Designing a Nanobody Against ClpS

The target is the Clp protease adaptor ClpS, from the Bacteroidota/Chlorobiota group: MTQANKPASTEETLELEDVETSASEPWRVILYNDEDHTFEEVIAQLIKAIQCTREKASQLTFEVHHHGSAVVYEGEFDKALRVKAILEEIDLITEIKG

The starting binder is a 126-residue nanobody: EVQLVESGGGLVQPGGSLRLSCAASGRVSFDRYAAWYRQAPGKGRELVAGIDSAGSKNYADSVKGRFTISRDNAKNTLYLQMNSLRPEDTAVYYCVAIQPPDSSGYDYLATAIDYWGQGTLVTVSS

The site on ClpS includes a loop from Asn33 to Thr38 and helical surfaces bearing Phe39, Glu40, Arg54, Phe62, His65 and His66. The nanobody reaches it with all three binding loops (CDRs) and a few framework residues. Numbering is sequential along each chain, not by an antibody scheme.

Nothing here is measured: all structures and binding outcomes are computed predictions. Each trial makes substitutions in the reference, the best binder so far.

1. What does Val96Ser do to binding? It greatly weakens predicted binding. Val96, at the base of CDR3, only grazes target His66, and serine makes no lasting contact. Binder Tyr37 loses its hydrogen bond to His66, binder Ile98 its packing there, and binder Tyr59 its backbone bond to target Gln59. Valine may therefore help position other residues.

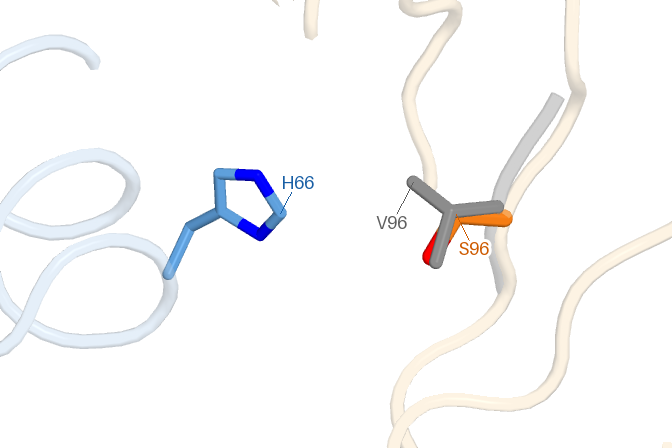
Val96Ser beside target His66, with the old side chain gray, the new one orange and the target blue. Here and below, any dashes link polar atoms that lie close in one sampled model; some don't hold up in repeat predictions, and the text doesn't count them.

2. Is Asn58Ile + Ile98Leu harmful or helpful? Very harmful, the prediction says. In the reference, CDR2's Asn58 rests against target Gln59, and CDR3's Ile98 against target Phe39, Phe62, His65 and His66. The variant cannot be placed reliably on ClpS, so contacts offer no explanation, and neither substitution can be blamed alone.

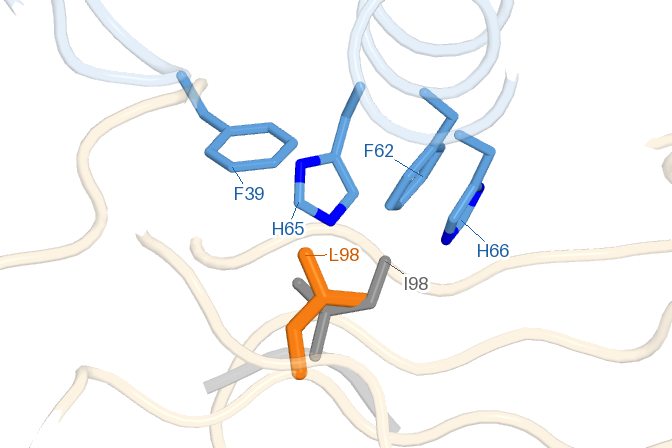
Ile98Leu with target Phe39, Phe62, His65 and His66.

3. Does Asn58Phe hurt or help? It helps predicted binding and becomes the reference. Where asparagine meets only target Gln59, phenylalanine lies against target Glu55, Ser58, Gln59 and Phe62. Binder Ala35 also gains contact with Phe62. The broad ring probably covers the helix well enough to outweigh the loss of binder Tyr59's backbone bond to Gln59.

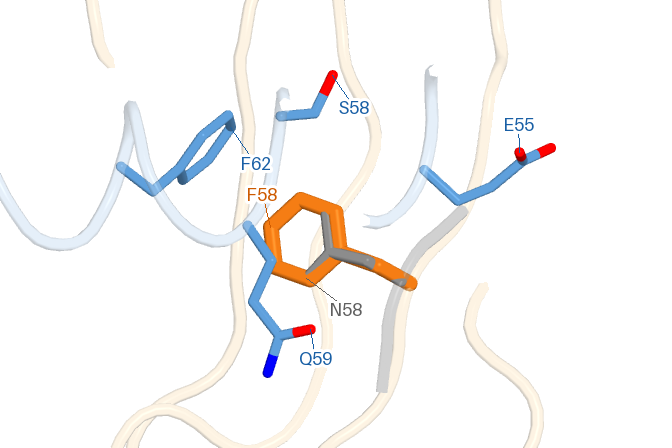
Asn58Phe with target Glu55, Ser58, Gln59 and Phe62.

4. Is the Tyr33Ile version a better binder than the reference? No, it is predicted to be far poorer. Both side chains at this CDR1 position touch target Phe39 and Phe62, but only tyrosine hydrogen-bonds to target Glu40. Binder Ile98 also loses contact with target His65 and His66. Gains elsewhere apparently cannot replace what the ring and its hydroxyl provide.

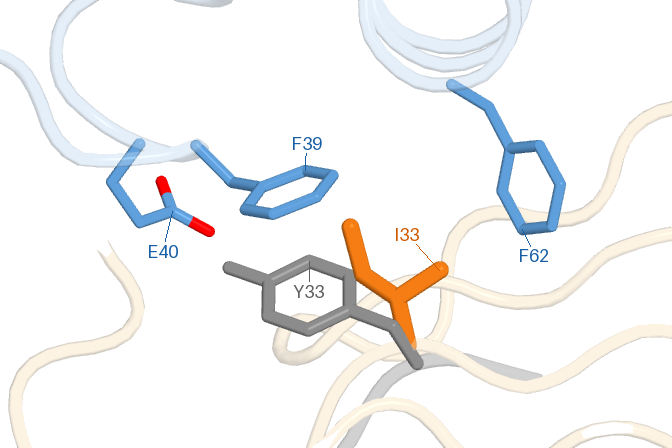
Tyr33Ile with target Phe39, Glu40 and Phe62.

5. Does binding drop with Asp107Val? No, modelled binding climbs, and the substitution is carried forward. This CDR3 position keeps its backbone hydrogen bond with target Phe39 and now also packs against that residue, while binder Tyr106 regains contact with target Thr38. A nonpolar side chain plausibly suits the aromatic neighbor better than a charged one.

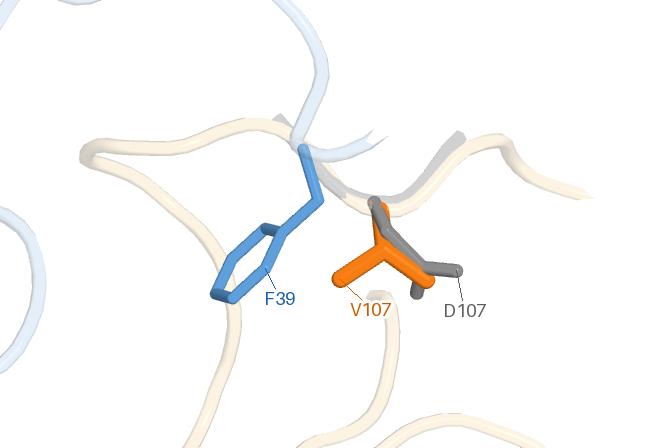
Asp107Val with target Phe39.

6. Does Asp114Gln weaken or strengthen binding? It weakens it, by prediction. CDR3's Asp114 hydrogen-bonds to target His65 and His66, whereas glutamine holds only His65. Binder Tyr37 also loses its bond to His66, and binder Ile98 its packing there. The short carboxylate seems better suited to bridging the two histidines.

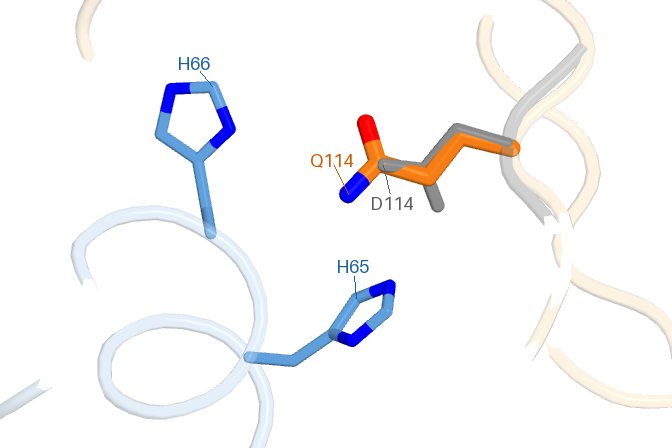
Asp114Gln with target His65 and His66.

7. What does Thr111Ser do to binding? Nothing notable is predicted, so the reference stands. Thr111 in CDR3 only brushes target Glu35, and serine has no stable contact. Nearby, binder Tyr108 and Leu109 shed some packing at no evident cost.

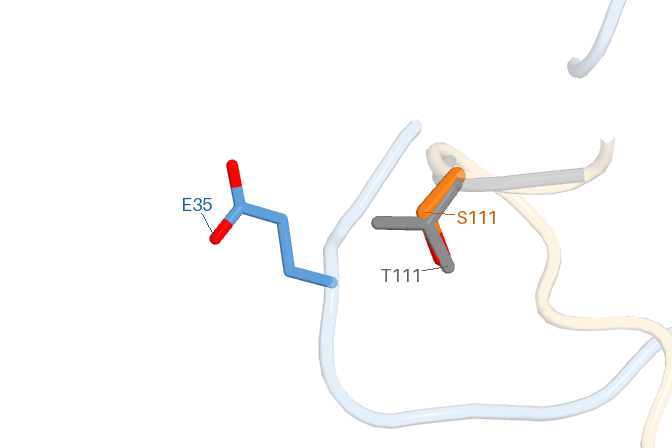
Thr111Ser with target Glu35.

8. Is Tyr33Glu harmful or helpful? Harmful, as modelled. Glutamate still touches target Phe39 and Phe62, but neither it nor binder Ser53 hydrogen-bonds to target Glu40. Charge repulsion may contribute, although uncharged isoleucine also fares badly here, which points to the missing ring and hydroxyl as the shared cause.

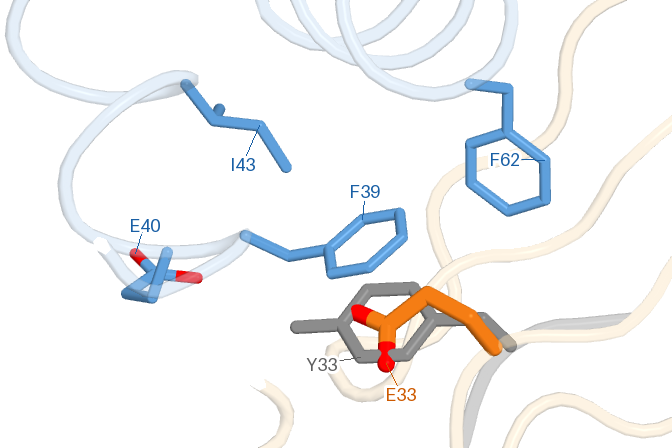
Tyr33Glu with target Phe39, Glu40, Ile43 and Phe62.

9. Does Ile51Val hurt or help? Neither, in the prediction, and isoleucine stays. Both side chains at this CDR2 position only skim target Phe62, so trimming one carbon probably changes little at the interface.

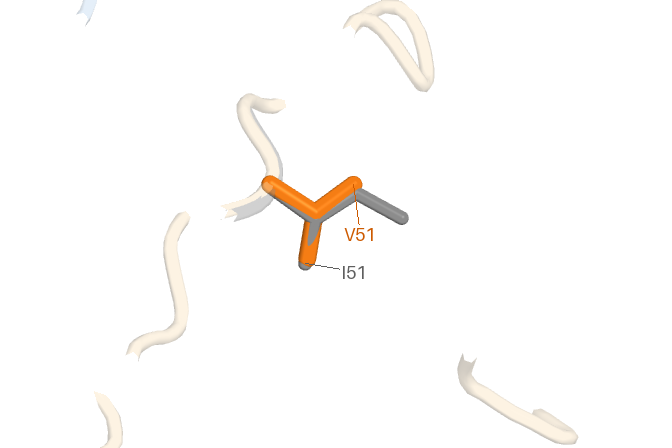
Ile51Val, with no target residue near enough to draw.

10. Is the Ala34Phe + Ile98Ser version a better binder than the reference? No, it is expected to be poorer. Binder position 34, in CDR1, has only a glancing contact with target Phe62 either way. Ser98 gives up isoleucine's close fit against target Phe39, Phe62, His65 and His66, and binder Asp114 loses its bond to His66. Lost nonpolar bulk is a likely cause, though the substitutions are not tested separately.

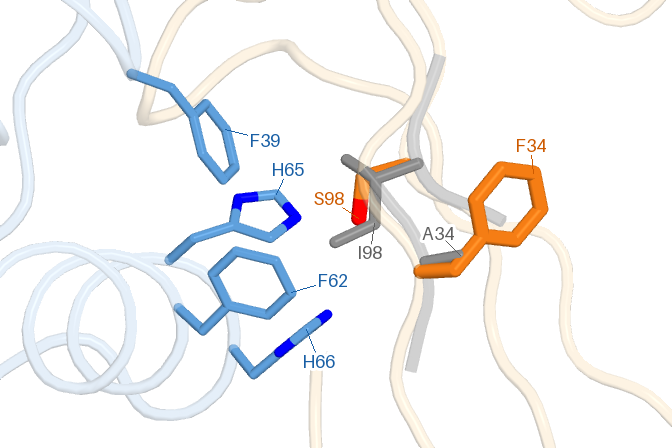
Ala34Phe + Ile98Ser with target Phe39, Phe62, His65 and His66.

11. Does binding drop with Leu109Ile + Ala110Gly? No, predicted binding rises, and both CDR3 substitutions enter the reference. Ile109 trades packing against target Val64 and His65 for Asp34 and Val42, keeps its other contacts, and adds a backbone bond to target Asn33. Gly110 loses alanine's packing but retains the backbone bonds to target Asn33 and Asp34, while binder Thr111 settles against target Glu35. The pair may fit the target loop more closely, but neither can take sole credit.

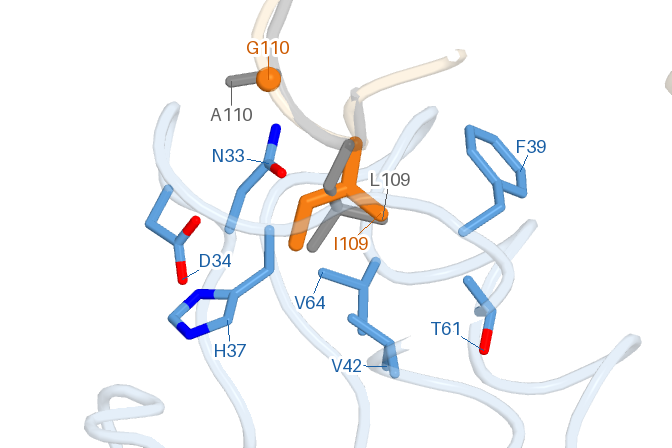
Leu109Ile + Ala110Gly with target residues including Asn33, Asp34, His37, Phe39 and Val42.

12. Does Ser53Tyr weaken or strengthen binding? Neither: computed binding is steady, and serine stays. Ser53 in CDR2 hydrogen-bonds to target Glu40, which tyrosine merely grazes. That bond appears dispensable.

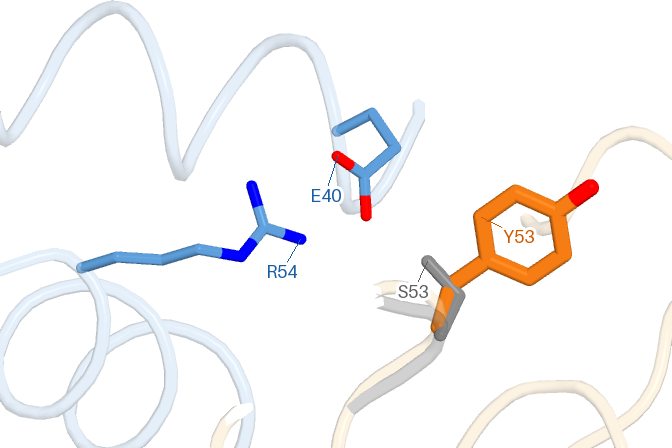
Ser53Tyr with target Glu40 and Arg54.

13. What does Ala112Leu do to binding? It weakens predicted binding. CDR3's Ala112 lightly touches target Phe39 and His65, yet the larger leucine finds no lasting contact. Binder Ile109 loses its backbone bonds to target Asn33 and His65, while new contacts form, including one from binder Arg45 to target His67. The added bulk seems to shift the binder into a poorer fit.

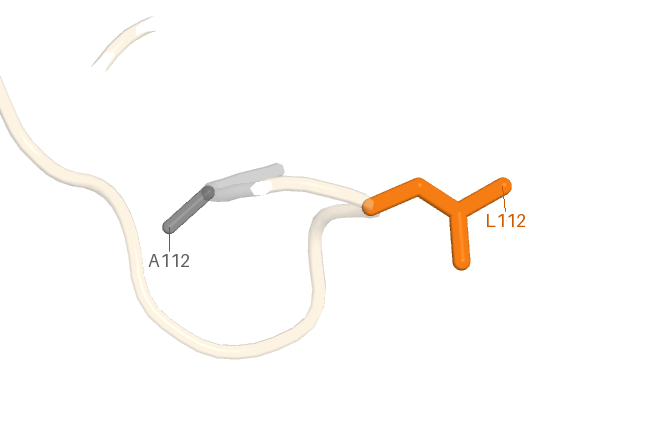
Ala112Leu, with the old binder laid onto the new pose and no target residue near enough to draw.

14. Is Ser53Gly + Tyr106Arg harmful or helpful? Neither, as modelled, so the reference is unchanged. Glycine gives up the hydrogen bond to target Glu40, and arginine in CDR3 leans on target Thr38 as tyrosine does. Both positions look tolerant, although opposing effects could cancel.

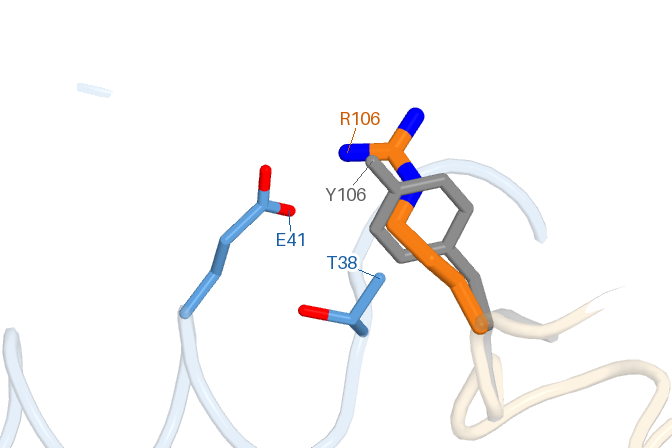
Tyr106Arg with target Thr38 and Glu41.

15. Does Asp52Thr hurt or help? Neither is predicted, and aspartate stays. Asp52 in CDR2 forms a salt bridge with target Arg54 and a hydrogen bond to target Ser58, whereas threonine makes only faint contacts. The contacts do not explain the tie. Perhaps these polar bonds only just repay the cost of displacing water.

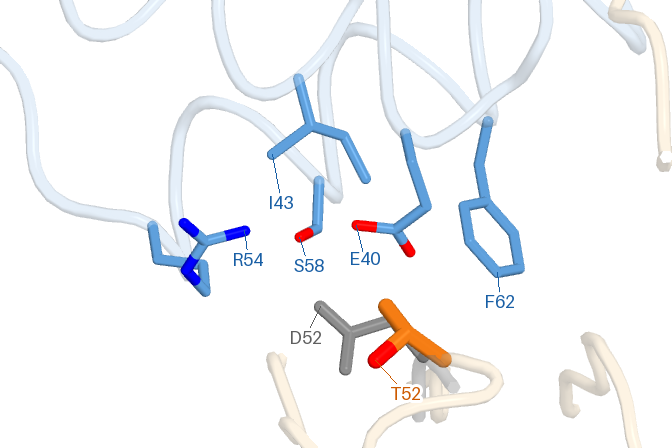
Asp52Thr with target Glu40, Ile43, Arg54, Ser58 and Phe62.

16. Is the Tyr106Asn version a better binder than the reference? No, they are predicted to be on par, and tyrosine stays. Asparagine rests against target Thr38, as tyrosine and arginine do, suggesting that this contact needs no aromatic ring.

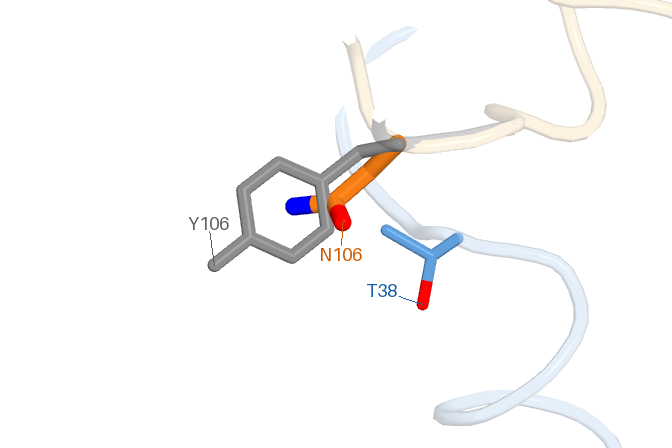
Tyr106Asn with target Thr38.

The best design carries Asn58Phe + Asp107Val + Leu109Ile + Ala110Gly. Its interface is modelled with confidence, and it is predicted to bind far better than the starting nanobody.

Its sequence is: EVQLVESGGGLVQPGGSLRLSCAASGRVSFDRYAAWYRQAPGKGRELVAGIDSAGSKFYADSVKGRFTISRDNAKNTLYLQMNSLRPEDTAVYYCVAIQPPDSSGYVYIGTAIDYWGQGTLVTVSS

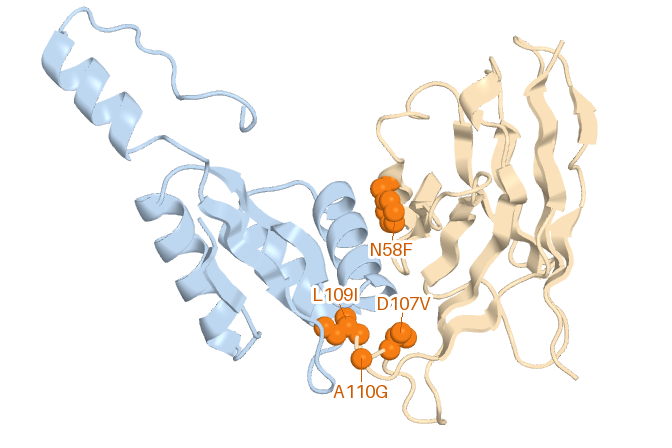
The final complex, with the target pale blue, the binder pale orange and side chains that differ from the start as orange spheres.

Against ClpS, the predictions favor aromatic and nonpolar side chains around target Phe39 and Phe62. On the binder, that means phenylalanine at 58, valine at 107, probably isoleucine at 98, and tyrosine at 33, whose hydroxyl can also reach target Glu40. They also favor binder Asp114 bridging target His65 and His66, and the binder pair Ile109 and Gly110, whose backbone bonds to the target loop.

Binder positions 51, 52, 53, 106 and 111 accept the substitutions tried without notable predicted gain or loss. The predictions argue against replacing the binder's Tyr33 or Asp114, putting serine at 96 or adding bulk at 112. Those last two positions hardly touch ClpS, yet seem to support the residues that do.